The target is a bacterial ferredoxin: MRIEVKRDLCIGASSCVIVAPGVFELDSELKAIVKDPNGADAHTILEAARACPTLAIYLYDDDGKQIFPLPPAPTS

Starting binder: PMAAAARRRSRIVDMIMEIQEAIYRYVAENRLKDPISDRDARRIVRRKFRKYGFSVKRDPRLFRLMVRSGKVVARGAIAMR

None of these binders has been made or tested; all structures and binding effects are predictions.

## Candidate 1: Y24F

Y24F, in the binder's first helix, leaves computed binding about where it was. The tyrosine only grazes target P53, and the phenylalanine, which lacks its hydroxyl, makes no lasting contact. There seems to be little here to lose. The starting sequence remains the working design.

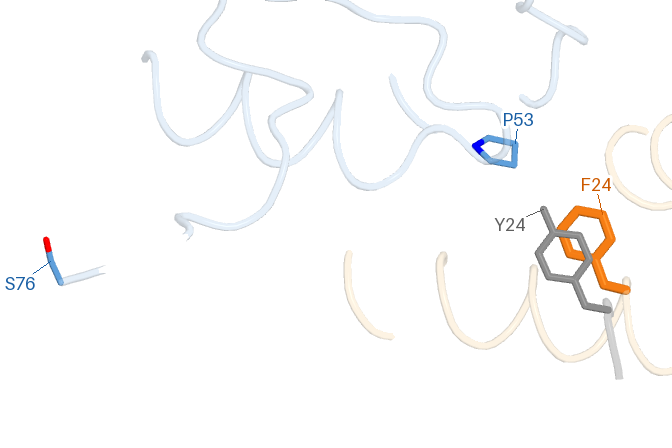
Binder Y24F near target P53 and S76, with the old side chain in gray, the new one in orange and target residues in blue. The close-ups each come from a single predicted structure, whose polar contacts are dashed; some don't hold up in repeat predictions, and the text doesn't count them.

## Candidate 2: M66L and R81Q

With M66L in helix 3 and R81Q at the C-terminus, the binder is predicted to bind far more tightly. Leucine brushes target I18 just as methionine does, and neither residue at 81 holds a contact. Elsewhere, binder R9 gains a salt bridge to target E47. That charge pair may contribute, but the contacts at the changed positions do not explain the gain, and neither change can be credited alone. Both enter the working design.

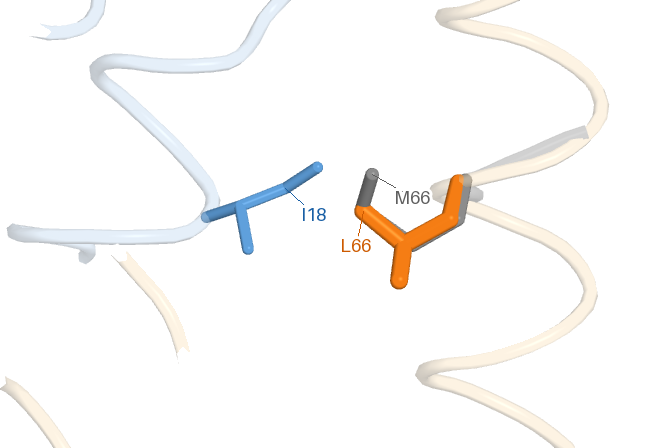
Binder M66L beside target I18.

## Candidate 3: Y24R

Y24R scores about level with the working design. Arginine brings a long, flexible side chain that can donate hydrogen bonds, yet here it only skims target P53, as the tyrosine does. The change is not kept.

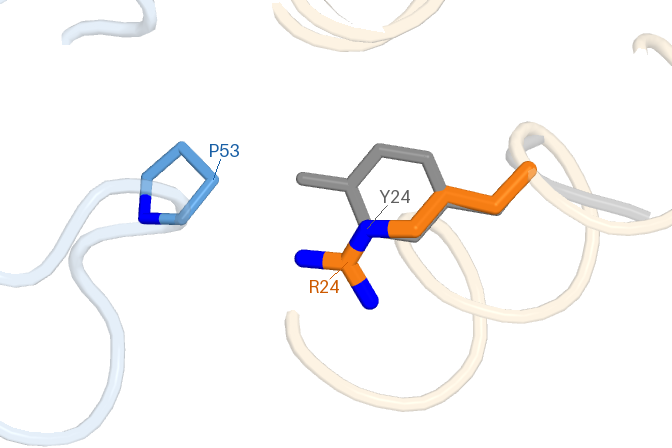
Binder Y24R next to target P53.

## Candidate 4: S69V

S69V, in helix 3, makes no appreciable difference to predicted binding. Serine hydrogen-bonds to the backbone of target A13. Valine has no hydroxyl for that bond and instead rests lightly against target A13, S14, S15 and I18, while binder Q20 picks up a hydrogen bond to target S15. The losses and gains may cancel. S69 stays.

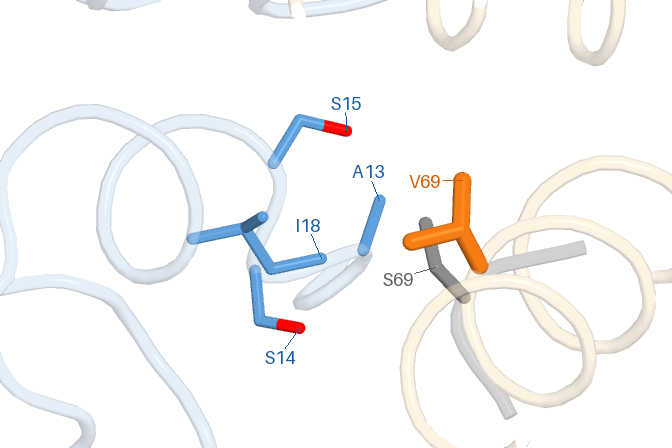
Binder S69V with target A13, S14, S15 and I18.

## Candidate 5: Y24R and G76A

Pairing Y24R in helix 1 with G76A in helix 3 makes the design more likely to bind, by the model. R24 now hydrogen-bonds to the backbone of target P53, and A76 just reaches target I11, though binder V72 loses its packing against target G12.

Since Y24R alone makes no difference, G76A appears to matter, either by itself or together with the arginine. Alanine favors a helix more than glycine does and may steady this part of the binder. Both changes are carried forward.

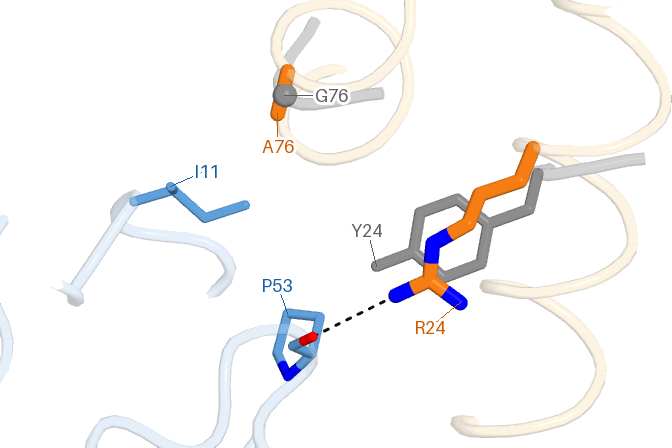
Binder Y24R and G76A with target I11 and P53.

## Candidate 6: V73W

Computed binding goes down sharply with V73W in helix 3. Valine sits against the ring of target P53, whereas with tryptophan the model cannot place the binder reliably. A likely reason is that the large indole does not fit a space suited to valine. The working design keeps V73.

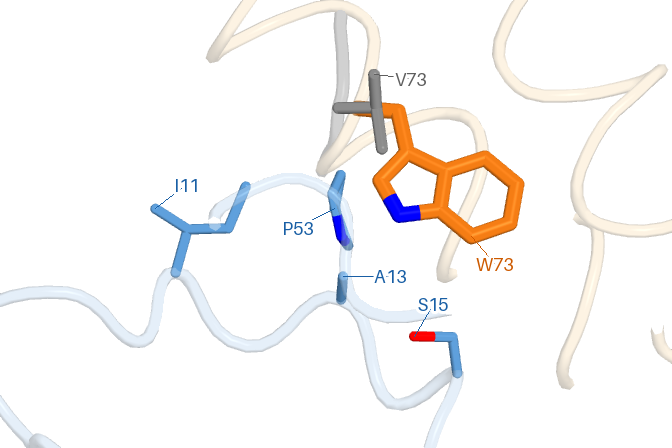
Binder V73W with target I11, A13, S15 and P53.

## Candidate 7: Q20T

Q20T, in helix 1, is predicted to bind about as well as the working design. The shorter threonine still lies against target P53 but gives up glutamine's hydrogen bond to the backbone of target A51. Binder A76 meanwhile settles onto target I11. The bond may be dispensable, or the added packing may offset its loss. Q20 is retained.

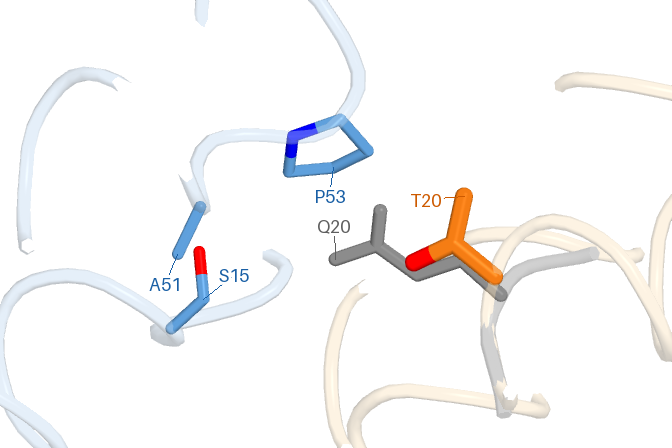
Binder Q20T with target S15, A51 and P53.

## Candidate 8: I16L and L65V

The modelled interface deteriorates badly with I16L in helix 1 and L65V in helix 3. Both positions keep their partners: 16 meets target S15 and I18, and 65 meets target I18. Farther off, binder V73 loses its packing on target P53, while binder V72 regains target G12. Reshaping the side chains around target I18 may shift how the binder sits, even though both remain hydrophobic. The two effects cannot be separated, and neither change is kept.

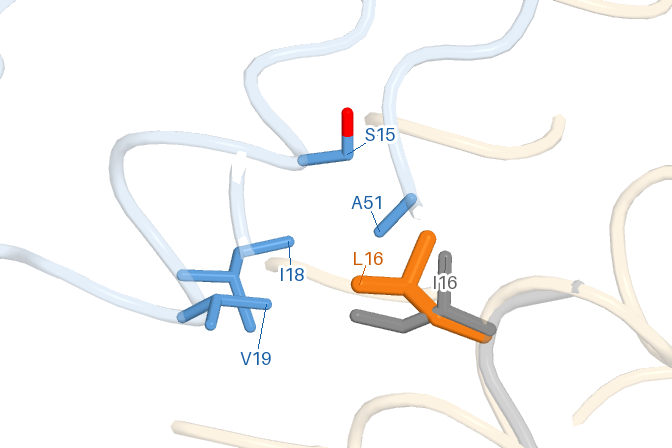
Binder I16L with target S15, I18, V19 and A51.

## Candidate 9: R9M and R68Y

R9M in helix 1, combined with R68Y in helix 3, scores far below the working design. R9 lies across target V19 and T44 and hydrogen-bonds to T44; methionine preserves only the V19 contact and has no charge to pair with target E47. At 68, a glancing contact with target L30 becomes glancing contacts with target G12, S14 and L30. Losing R9's polar interactions is a plausible cause, though R68Y may share the blame. Both arginines stay.

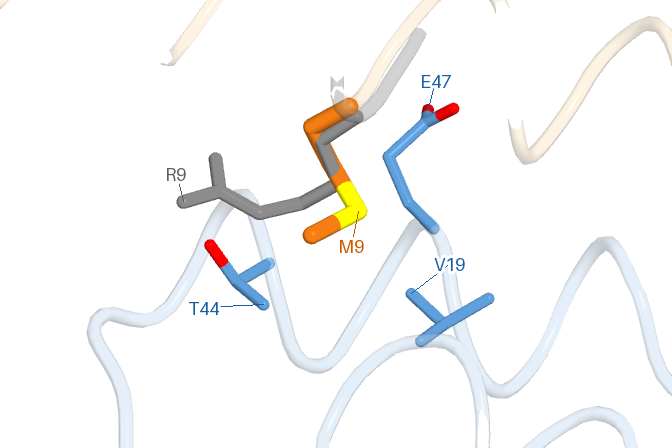
Binder R9M with target V19, T44 and E47.

## Candidate 10: L65K and V72A

With L65K and V72A, both in helix 3, the binder is predicted to bind much more weakly. Lysine still leans on target I18, but it brings a charge near a hydrophobic side chain. Valine at 72 fits against target I11 and A13, whereas alanine only brushes these and target G12. Either change could be costly, and closer packing of binder A76 on target I11 does not compensate. Both are dropped.

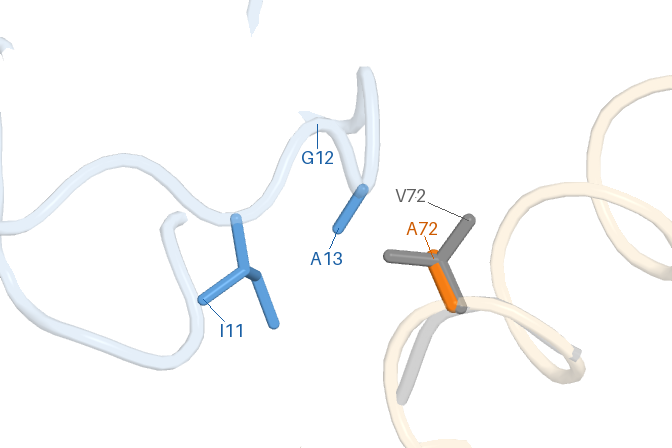
Binder V72A with target I11, G12 and A13.

## Candidate 11: V13M and I16W

V13M and I16W, about a turn apart in helix 1, leave the design far less likely to bind, by the model. In the working design, V13 contacts target V19 and E47, and I16 contacts target S15 and I18. With both enlarged, no dependable bound arrangement emerges. Crowding against the target's helices is a reasonable guess, but there are no reliable new contacts to confirm it. V13 and I16 remain.

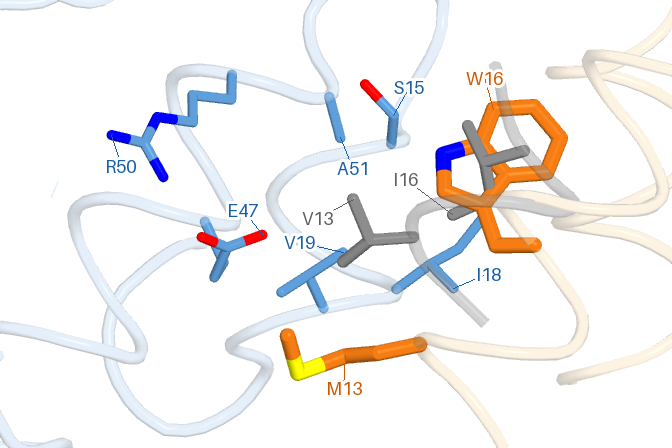
Binder V13M and I16W with target S15, I18, V19, E47, R50 and A51.

## Candidate 12: R24F and V72A

Computed binding falls steeply when R24F accompanies V72A. Phenylalanine cannot make arginine's hydrogen bond to the backbone of target P53 and finds no stable partner. A72 again has only a light hold on the target's I11–A13 loop, although binder A76 closes onto I11. Loosening contacts on both helices at once may explain the drop. The working design is unchanged.

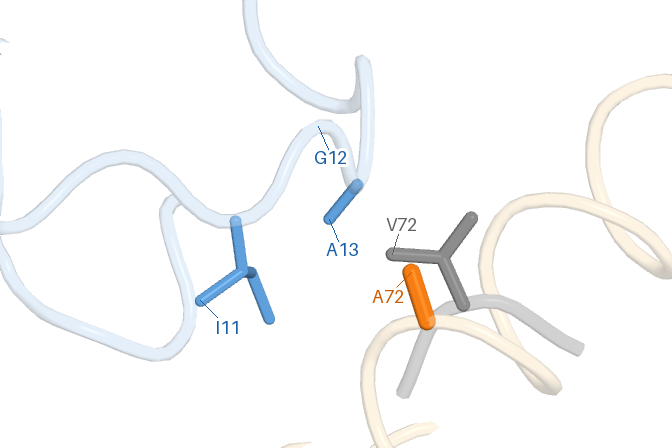
Binder V72A beside target I11, G12 and A13.

## Candidate 13: R68L and S69I

The neighboring helix 3 changes R68L and S69I together score well below the working design, by a large margin. Beforehand, R68 grazes target L30 and S69 hydrogen-bonds to the backbone of target A13; afterward, the binder's placement is uncertain. S69V gives up the same hydroxyl without a penalty, so the missing bond alone is an unlikely explanation. Isoleucine's extra bulk, the loss of arginine, or both may be responsible. Neither change is adopted.

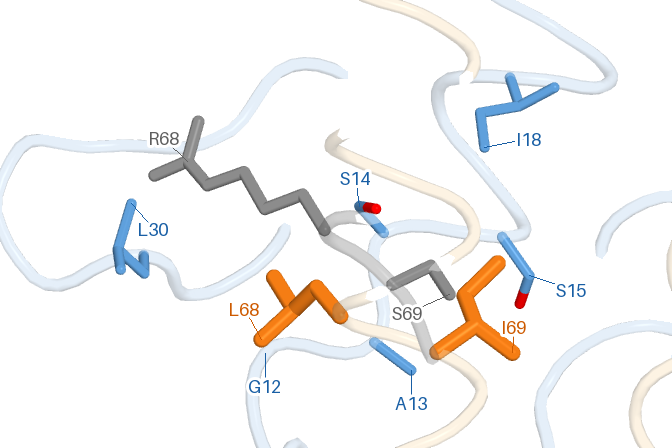
Binder R68L and S69I with target G12, A13, S14, S15, I18 and L30.

## Candidate 14: Q20N and V72A

Q20N with V72A is predicted to bind far more weakly. Asparagine, one carbon shorter than glutamine, keeps the hydrogen bond to the backbone of target A51 but loses the packing on target P53, the reverse of the tolerated Q20T. A72 still rests on target I11 and A13, and binder S69 adds packing on A13. The P53 contact may matter more than the bond, but the smaller side chain at 72 confounds that reading. Both changes are set aside.

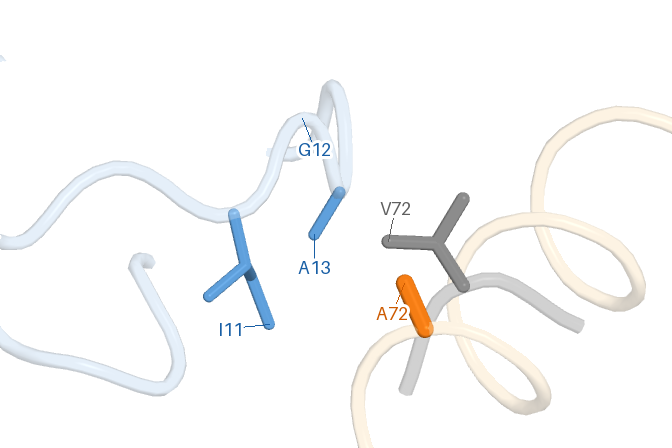
Binder V72A near target I11, G12 and A13.

## Candidate 15: V13N

The modelled interface deteriorates severely with V13N alone. Valine nestles between target V19 and E47, while the asparagine variant has no convincing docked position. Asparagine is close to valine in size, which points to polarity or shape: its amide is costly to bury without hydrogen-bond partners, and it is also a poor helix former. V13 is kept.

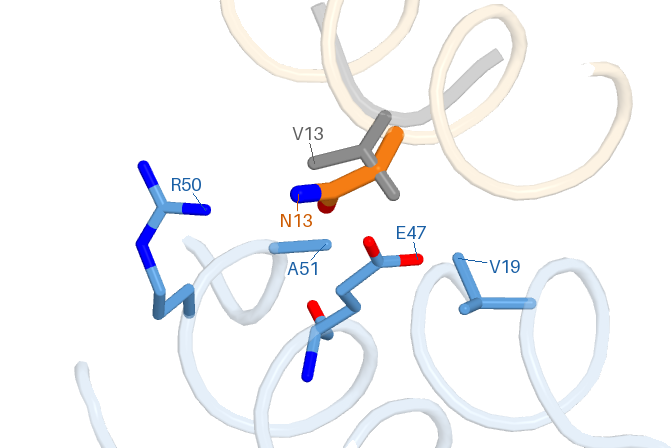
Binder V13N with target V19, E47, R50 and A51.

## Candidate 16: S10R and V72A

S10R in helix 1, together with V72A, makes binding much less likely, by the model. Serine skims target E47, and arginine only skims target H43 and E47. A72 keeps valine's partners, target I11 and A13, so the contacts say little about the loss. All four candidates containing V72A do far worse, suggesting that valine's two extra carbons matter, although V72A is never tested alone. Neither change goes forward.

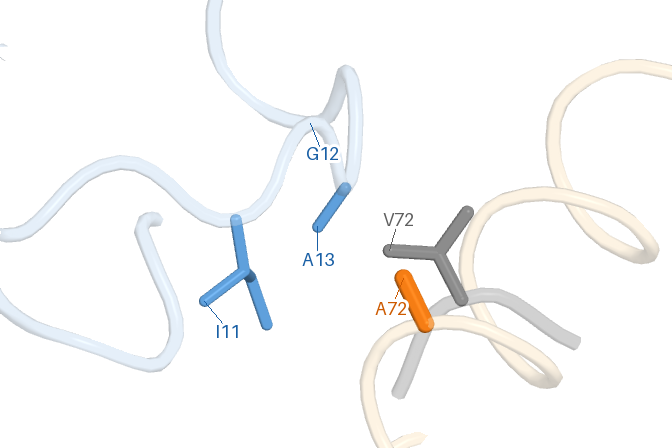
Binder V72A alongside target I11, G12 and A13.

## Candidate 17: A3S

Computed binding goes up with A3S, in the binder's N-terminal loop. Neither alanine nor serine makes a persistent contact with the target, so direct contacts do not explain the gain. The change joins the working design.

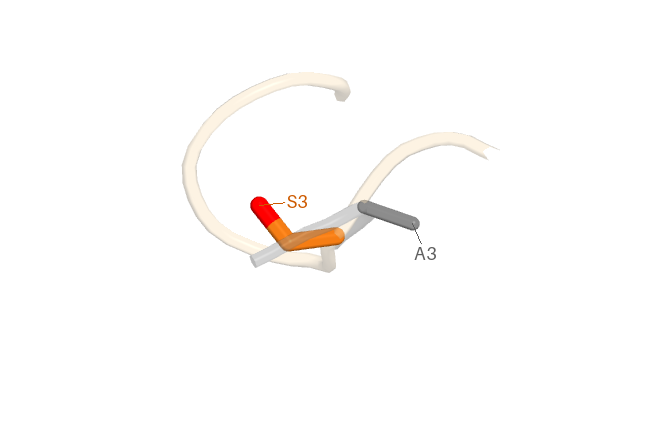
Binder A3S, with no target residue close enough to be drawn.

## The resulting design

The best design overall carries A3S, Y24R, M66L, G76A and R81Q. It is predicted to bind far more tightly than the starting binder, and its interface is modelled with confidence.

Final binder: PMSAAARRRSRIVDMIMEIQEAIRRYVAENRLKDPISDRDARRIVRRKFRKYGFSVKRDPRLFRLLVRSGKVVARAAIAMQ

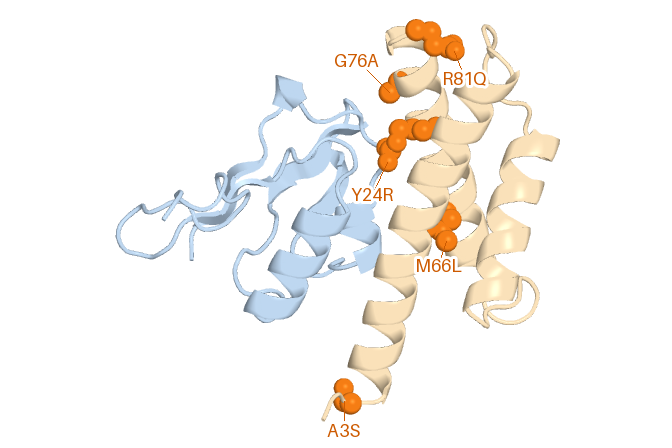
The whole final complex, with the target in pale blue, the binder in pale orange and side chains that differ from the start as orange spheres.

## What this target wants from a binder

The predictions favor aliphatic side chains of closely matched size on helices 1 and 3. Binder V13 meets target V19 and E47, binder I16 and L65 share target I18, and binder M17 lies on target A51. Against the target's loops, binder V72 covers I11 and A13, and binder V73 covers P53.

Polar side chains complete the modelled interface. Binder R9 hydrogen-bonds to target T44 and forms a salt bridge with target E47, while binder R68 hydrogen-bonds to target S14 and the G12 backbone. Binder Q20 and S69 bond to the backbones of target A51 and A13 respectively, although threonine at 20 and valine at 69 are each tolerated. Arginine at 24 is favored in combination with alanine at 76, but its bond to target P53 is not among the final design's main contacts.

The predictions argue against tryptophan at 73, asparagine at 13, and enlarging 13 and 16 together. Paired changes also suggest, less directly, avoiding a smaller residue at 72, reshaped or charged side chains around target I18, and loss of the arginines at 9 and 68. The computed gains all come from positions that start with little or no target contact, with the central packing residues left as they are.